The target is a peptidoglycan-binding domain-containing protein from Actinomycetes.

Target sequence: MAVSVAMLGSGLLGVATATPASAATPTCDWVGSYAGAWVPMHRGTSTVNCNMVQGTNSPAVQKLQYSMNLCYGENLSLDGDFGPATKAALIRTQRKAGTPADGQYGPNTRTAMYHQAINGGCTRVP

Starting nanobody, numbered sequentially along the chain: QVQLVESGGGLVQAEGSLRLSCLVSGDVFSLSTVGWYRQAPGKQREFVARILVLGEINYADSVRGRFTISKDNSKKTLYLQMGSLQPEDTAVYYCRLLGFGEYWGQGTQVTVSS

In silico complex, binder last:
């Protein structure tokens, strides 16, 4: 039994029972070029493996809004604010892209949806 | 610099037809989402029809079945064929391009008399 441990061991009276930290997917808060498109990115690590959810505000959200307007015909204000209108637009985008439509941008949505291409138009990215 | 120039507006009787054109300067036309909007006196500008850069076409419910949007990339021209026009279609019609930026034409007046 994992809890038993007691690993907590000896003089420390065992291991803290804290759940191991999940590999945290960071928040997308910036924009980068990736595979020919402008893509939401985490500034600190330059990873495209990042999430955005309602309640955030950043250049990454603004780029998501732009890509949905350009590629999916949405009419969002490009304010960088992940509010209810952005969430609703993302749900519609996710449905068209064939990925679970939970209104949250993450790596599965990144690979499913089209993004603004650096050279014009729209393209998918890995 | 991108410029959009609409033409083809005018006065037409109810049930008539008009074809609007929008000539786009620059090489961005084929890489952009393009469309038509209209503004009647005292009202907010409203969506009419668009062609997404990926090819999907959308129409406002009020014009579906009566209006047809099309484009010719070689001529850098967006078209709106308007049939079965009614007085409620009276407005200034604007061409819009969304690509590297958002651009609007100055508009062309369509007036439908009863």
């Amino acid at each position: 039994m994992a809890v038993s441990v007691a690993m907590l061991g000896s003089g420390l009276l065992g291991v803290a029972t804290a759940t191991p930290a999940s590999a945290a997917t960071p928040t997308c808060d910036w924009v980068g070029s990736y595979a020919g498109a402008w893509v939401p990115m985490h500034r600190g690590t330059s990873t495209v493996n990042c999430n955005m959810v309602q309640g955030t505000n950043s250049p990454a959200v603004q780029k998501l809004q732009y890509s949905m307007n350009l590629c999916y015909g949405e009419n969002l204000s490009l304010d960088g604010d992940f509010g209810p209108a952005t969430k609703a637009a993302l749900i519609r985008t996710q449905r068209k892209a064939g990925t679970p439509a939970d209104g949250q941008y993450g790596p599965n949505t990144r690979t499913a949806m089209y993004h603004q291409a650096i050279n014009g138009g729209c393209t998918r990215v890995p | 610099q991108v410029q959009l120039v609409e033409s083809g507006g005018g006065l037409v009787q109810a049930e008539g037809s008009l074809r609007l054109s929008c000539l786009v300067s620059g090489d961005v036309f084929s890489l952009s989402t393009v469309g038509w909007y209209r503004q009647a006196p005292g009202k907010q500008r409203e969506f009419v029809a668009r062609i997404l850069v990926l090819g999907e076409i959308n129409y406002a419910d009020s014009v579906r079945g009566r209006f047809t949007i099309s484009k010719d990339n070689s001529k850098k021209t967006l078209y709106l064929q308007m049939g079965s026009l009614q007085p409620e279609d009276t407005a200034v019609y604007y061409c819009r391009l969304l690509g590297f930026g958002e651009y609007w034409g100055q508009g062309t007046q369509v007036t439908v008399s009863s």

All structures and binding effects described here are computed predictions that experiments would have to confirm.

## Design 1

The binder receives L31W and T33S in CDR1 and F100I in CDR3. L31 rests against target G120 and forms a backbone hydrogen bond with G121, T33 hydrogen-bonds to the backbone of target L70, and F100 lies against target N119 and G120. Predicted binding is much weaker, and no reliable pose emerges. Tryptophan may crowd the target's glycines, but the three effects cannot be separated.

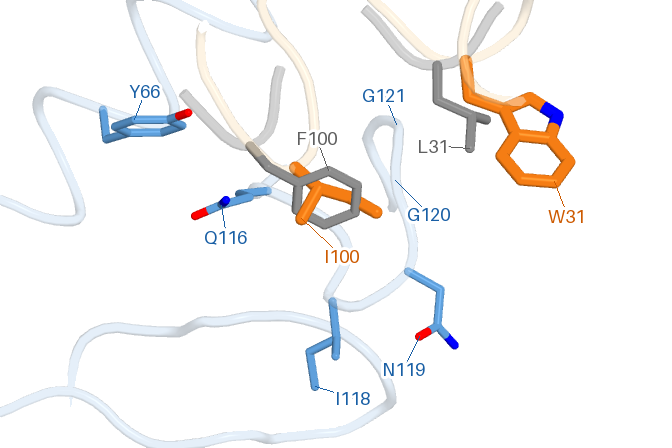
Binder mutations F100I and L31W near target N119, G120 and G121, with old side chains gray, new ones orange and target residues blue. Dashes in these pictures mark polar contacts in a single prediction; a bond that most other predictions lack is treated as absent in the text.

## Design 2

R50G and L54I both alter CDR2, where R50 hydrogen-bonds to the backbone of target G73 and L54 contacts target Y114 and C122. The calculation strongly disfavors the pair and cannot place the binder confidently. Glycine gives up the side-chain hydrogen bond, while isoleucine branches closer to the backbone and may fit leucine's spot poorly.

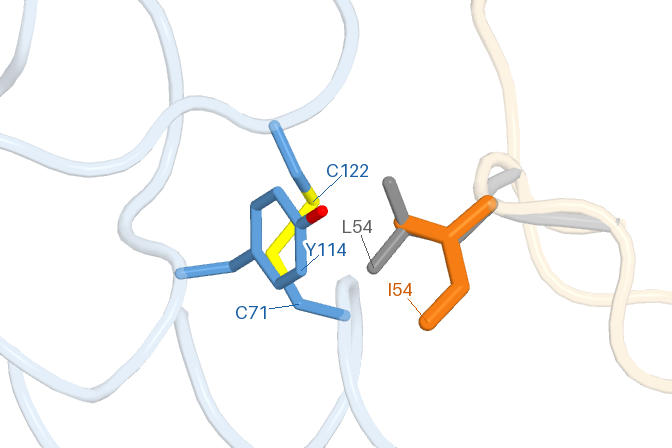
L54I beside target C71, Y114 and C122.

## Design 3

L31T changes the residue against target G120, V53W the one touching target L70 and C122, and L98Y the one nestled among target Y66, N69 and L70. Together they are expected to hurt badly. The binding mode becomes uncertain, possibly because large aromatic rings do not fit where smaller aliphatic groups sit.

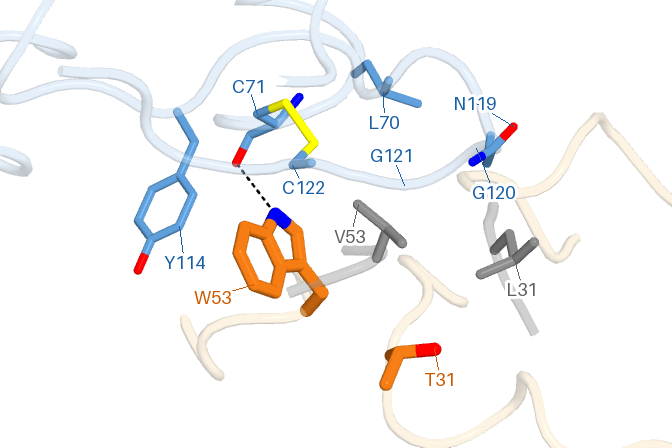
V53W and L31T with target L70, G120, G121 and C122.

## Design 4

V53I and L54Y enlarge adjacent CDR2 residues that together cover target L70, Y114 and C122. By the model, this design is far less likely to bind. No dependable complex forms, which may mean this patch has little spare room.

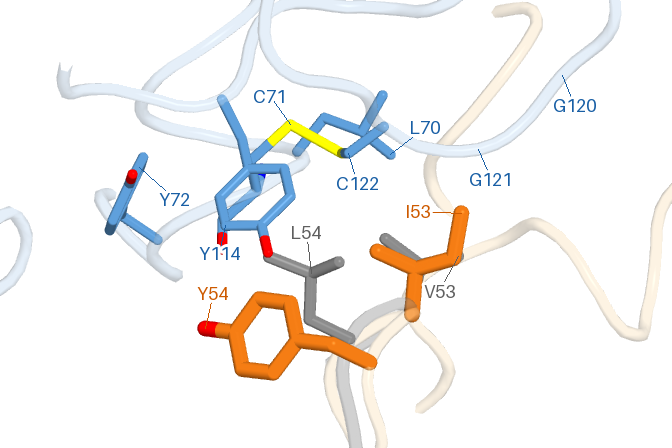
L54Y and V53I near target L70, Y114 and C122, with the variant overlaid on the parent's pose.

## Design 5

R50N shortens the side chain reaching target G73, V53I enlarges the one on target L70 and C122, and R96Q replaces a CDR3 arginine that grazes target N75. The combination is predicted to be highly deleterious and yields no trustworthy pose. Asparagine may be too short to reach G73, although V53I, shared with design 4, is also a suspect.

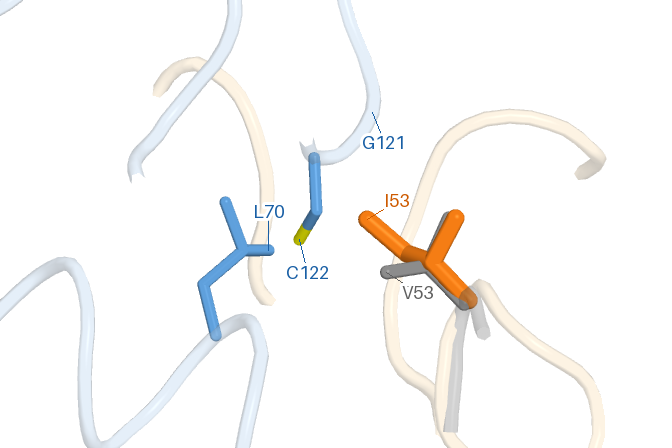
V53I with target L70, G121 and C122.

## Design 6

This design combines L31K, R50K and L52I. The original residues contact target G120 and G121, G73, and Y72, respectively. Predicted binding is stronger, and this becomes the parent sequence.

K31 retains leucine's contacts, and K50 keeps the hydrogen bond to the G73 backbone. I52 now spreads across target C71, Y72 and G73. That broader packing could explain the gain, though no mutation is tested alone.

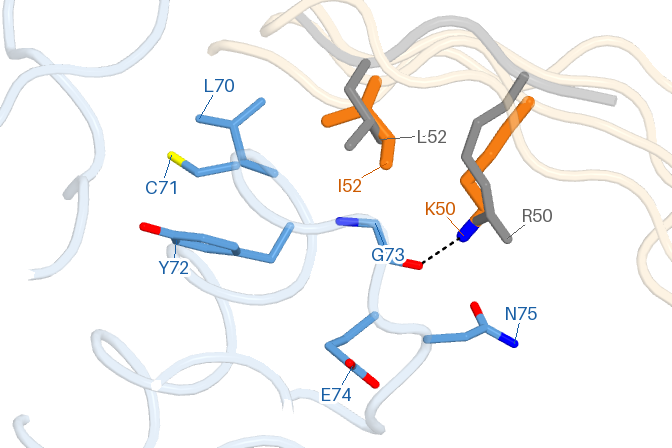
L52I and R50K along target C71, Y72 and G73.

## Design 7

S30L replaces a CDR1 serine with no persistent target contact, and R96L replaces the arginine that brushes target N75. The calculation favors the pair, so both join the parent sequence.

Neither leucine touches the target steadily. However, binder K31 gains a hydrogen bond to the backbone of target N119, and binder K50 gains one to that of E74. The benefit may be indirect, perhaps through a shift in how the loops sit.

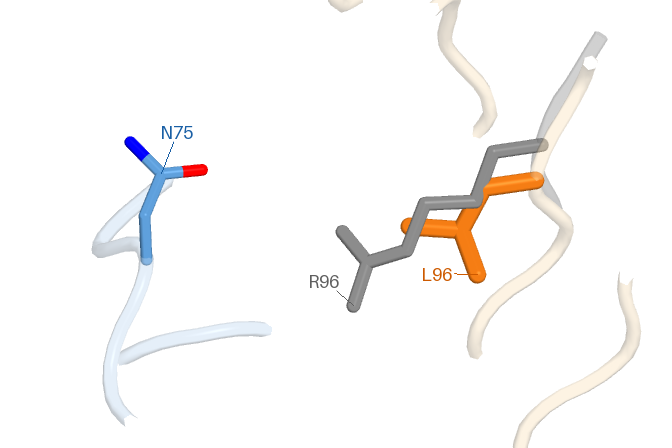
R96L near target N75.

## Design 8

K50S and F100I come next. In the parent sequence, K50 hydrogen-bonds to target N75 and the backbones of G73 and E74, while F100 covers target N119 and G120. These mutations are expected to hurt substantially.

S50 makes no lasting contact, and I100 touches only N119. Binder K31 also loses its N119 bond, and I52 loses its packing on target C71 and G73. Serine is probably too short to replace lysine as an anchor to this loop.

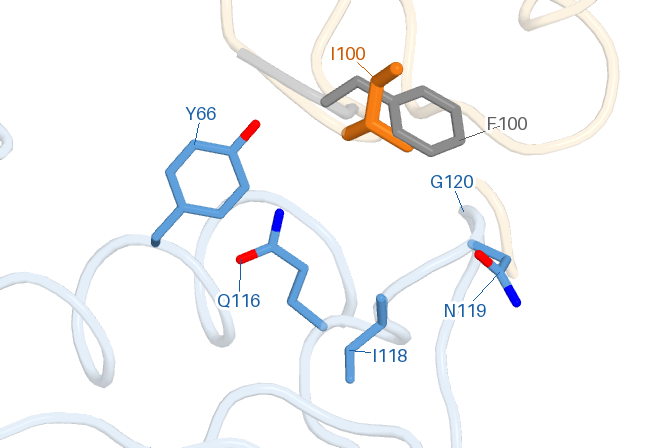
F100I beside target Q116, N119 and G120.

## Design 9

V53L lengthens the residue on target L70, and F100G removes the ring against target N119 and G120. The model finds binding much less likely and settles on no clear pose. Crowding at 53 could contribute, as could lost packing and greater loop flexibility at 100.

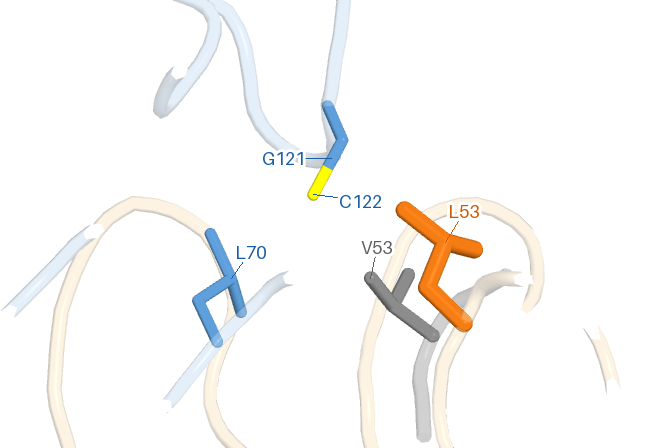
V53L near target L70, G121 and C122.

## Design 10

Three CDR2 mutations are combined: I52Y, L54N and N58Q. I52 contacts target C71 and G73, L54 contacts C71, Y114 and C122, and N58 only skims G73. Predicted binding is far weaker, with no credible docking arrangement. Tyrosine may be too bulky at 52, and polar asparagine seems ill suited to the largely nonpolar patch under 54.

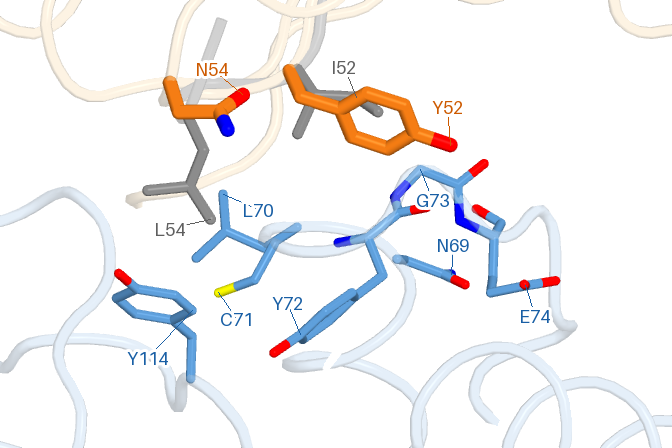
I52Y and L54N near target C71, G73 and Y114, with the variant superimposed on the parent's pose.

## Design 11

L54N now accompanies F100T and G101R. L54 sits on target C71, Y114 and C122, F100 sits on N119 and G120, and the G101 backbone hydrogen-bonds to target Y66. The set is predicted to be deleterious, though less severely than design 10.

R101 preserves the Y66 bond, and T100 trades packing for a backbone hydrogen bond to target Q116. N54 disengages, binder I52 and V53 lose contact with target C71 and L70, and K31 loses its N119 bond. Reduced hydrophobic packing is a plausible cause.

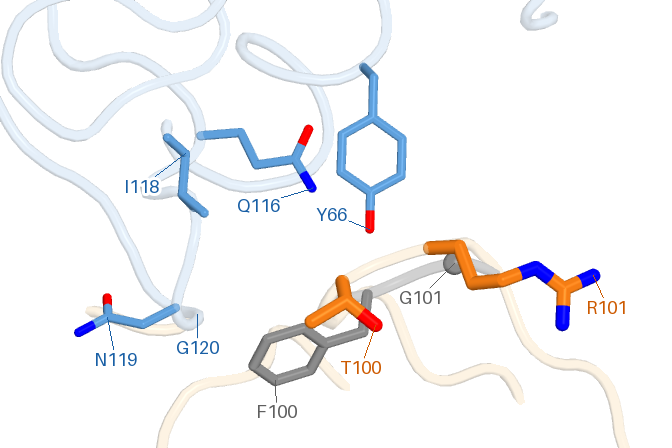
F100T and G101R with target Y66, Q116 and N119.

## Design 12

K31I replaces the lysine along target N119 to G121. K50R and I52L restore the starting residues at positions that contact target G73 to N75, and C71 and G73, respectively. The design is heavily disfavored by the calculation and has no well-defined pose. Isoleucine cannot make lysine's side-chain hydrogen bond, and the reversions may undo the gain of design 6.

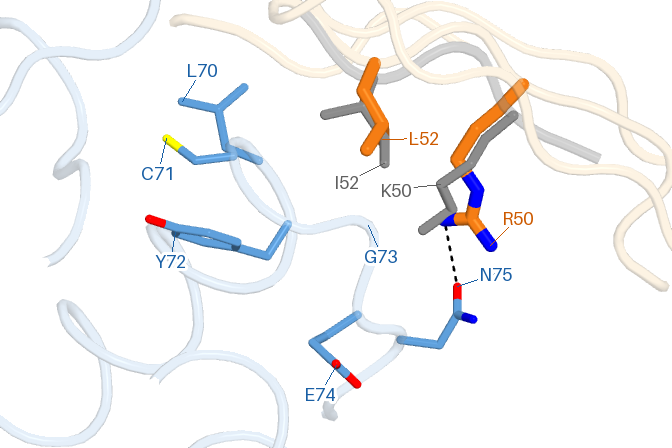
K50R and I52L along target C71 to N75.

## Design 13

E56D shortens a CDR2 glutamate that forms a salt bridge with target K96, and F100I again replaces the ring on target N119 and G120. The pair is predicted to be beneficial and is carried into the parent sequence.

I100 packs against N119, and its backbone hydrogen-bonds to target Q116. D56 has no stable contact, and binder K31 loses its N119 bond. The new backbone bond may offset these losses, but the contacts do not fully explain the gain. Since F100I is accommodated here, K50S looks the likelier problem in design 8.

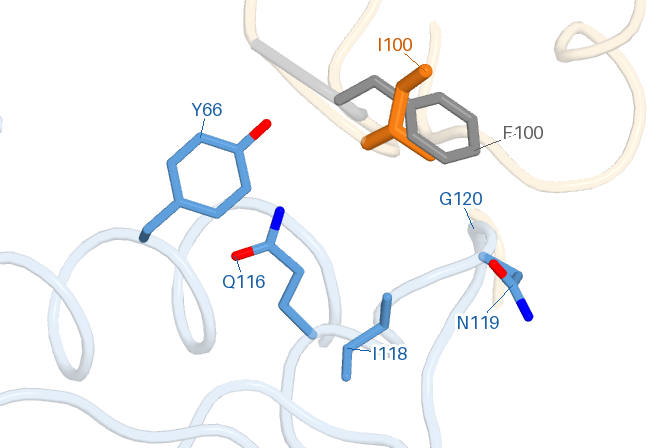
F100I among target Y66, Q116 and N119.

## Design 14

I52L alters the residue on target C71 and G73, while G99W adds a large side chain where the CDR3 backbone hydrogen-bonds to target Y66 and Q116. Binding is predicted to be much weaker.

W99 keeps the Y66 bond and touches target G120 but loses the Q116 bond. L52 exchanges C71 for Y72, and binder T33 stops packing against target L70. Glycine may be what lets this loop approach so closely.

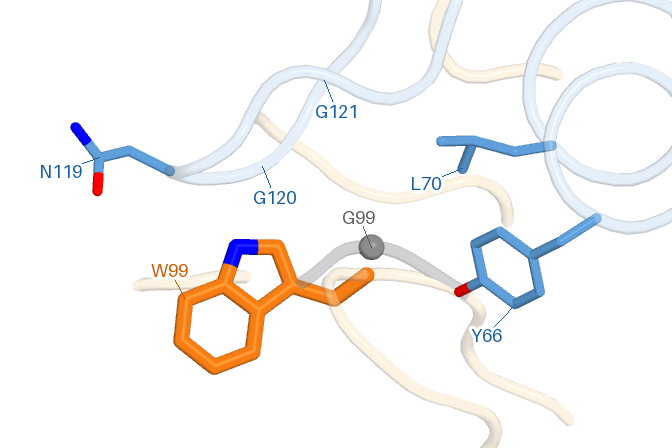
G99W near target Y66, L70 and G120.

## Design 15

K31I and K50R return, this time with G99S. The parent residues engage target G120 and G121, G73 to N75, and Y66 and Q116, respectively. The trio is expected to hurt greatly, leaving no convincing pose. Its overlap with design 12 casts suspicion on K31I or K50R, although even serine might disturb the backbone at 99.

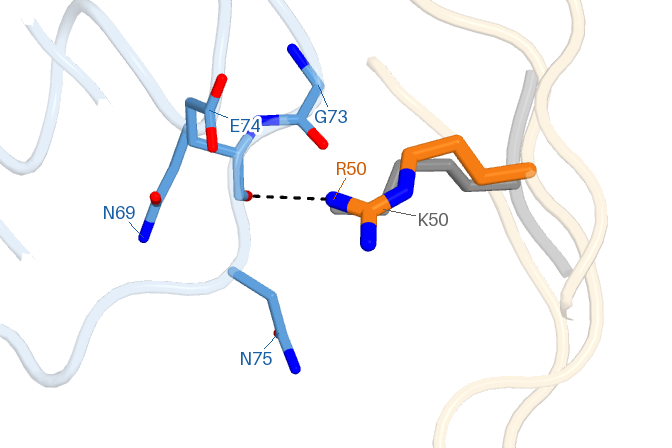
K50R beside target G73, E74 and N75.

## Design 16

I52Q and I100H replace two isoleucines, one against target C71 and G73, the other against N119 with a backbone bond to Q116. This variant is far less likely to bind, by the model, and its placement is unresolved. The more polar side chains may pack less well than isoleucine.

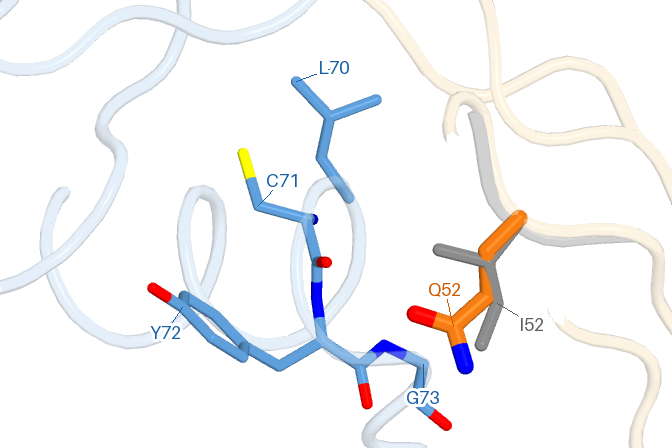
I52Q near target C71, Y72 and G73, with the variant laid over the parent's pose.

## Design 17

The mutations are K31T, T33M and E102Y. K31 contacts target G120 and G121, T33 packs against target L70 and hydrogen-bonds to its backbone, and E102 in CDR3 lightly touches target Y66 and L78. The calculation disfavors them by a wide margin.

T31 keeps lysine's contacts, and Y102 packs against Y66 and L78 and hydrogen-bonds to target N69. M33, lacking a hydroxyl, loses the L70 bond and hardly reaches that residue. Binder I52 and V53 pick up new contacts, but I52 and L54 leave target C71, and framework F47 leaves target N75. The added contacts apparently cannot compensate for these losses.

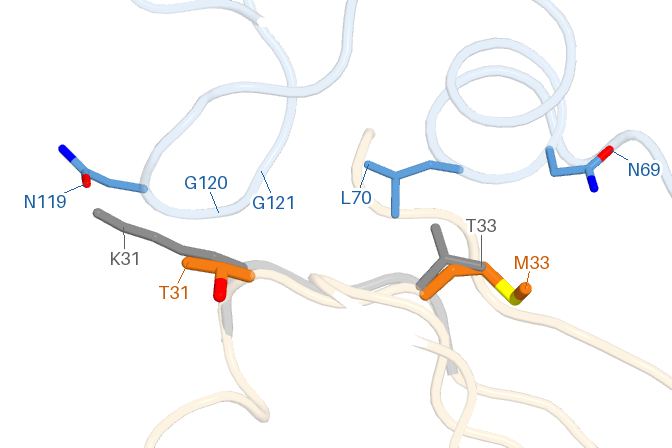
K31T and T33M with target L70, G120 and G121.

## What the target wants

Design 13 is the best overall, with a confidently modelled interface and much stronger predicted binding than the start. It carries S30L, L31K, R50K, L52I, E56D, R96L and F100I.

Final sequence: QVQLVESGGGLVQAEGSLRLSCLVSGDVFLKSTVGWYRQAPGKQREFVAKIIVLGDINYADSVRGRFTISKDNSKKTLYLQMGSLQPEDTAVYYCLLLGIGEYWGQGTQVTVSS

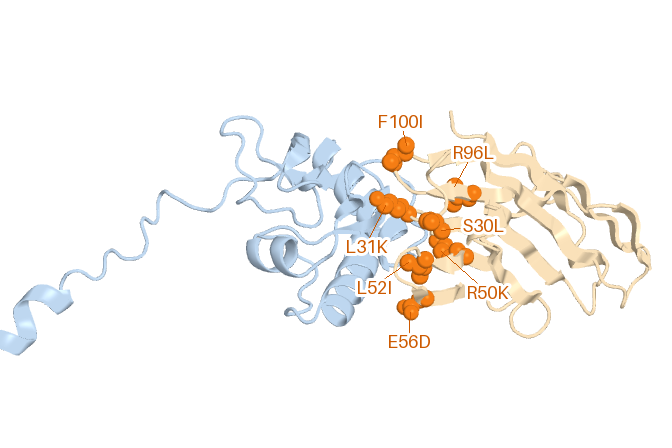
The final complex, with the target pale blue, the binder pale orange and side chains that differ from the start shown as orange spheres.

Because mutations are always tested in groups, preferences at single positions remain inferences. The predictions favor a long, flexible hydrogen-bond donor at binder position 50, where lysine reaches target G73, E74 and N75, and framework Y37 and F47 also engage N75. They favor a small hydroxyl side chain, threonine, at 33 against target L70. Aliphatic I52, V53, L54 and L98 cover the surface formed by target Y66, L70, C71, Y114 and C122.

Backbone hydrogen bonds carry much of the rest: binder K31 to target G121, and G99, I100 and G101 to target Y66 and Q116. Glycine is favored at 99, with isoleucine at 100 packing against target N119, whereas the salt bridge from binder position 56 appears dispensable. The predictions argue against shortening residue 50, enlarging 33, 53, 98 or 99, and placing polar or aromatic side chains at 52 or 54.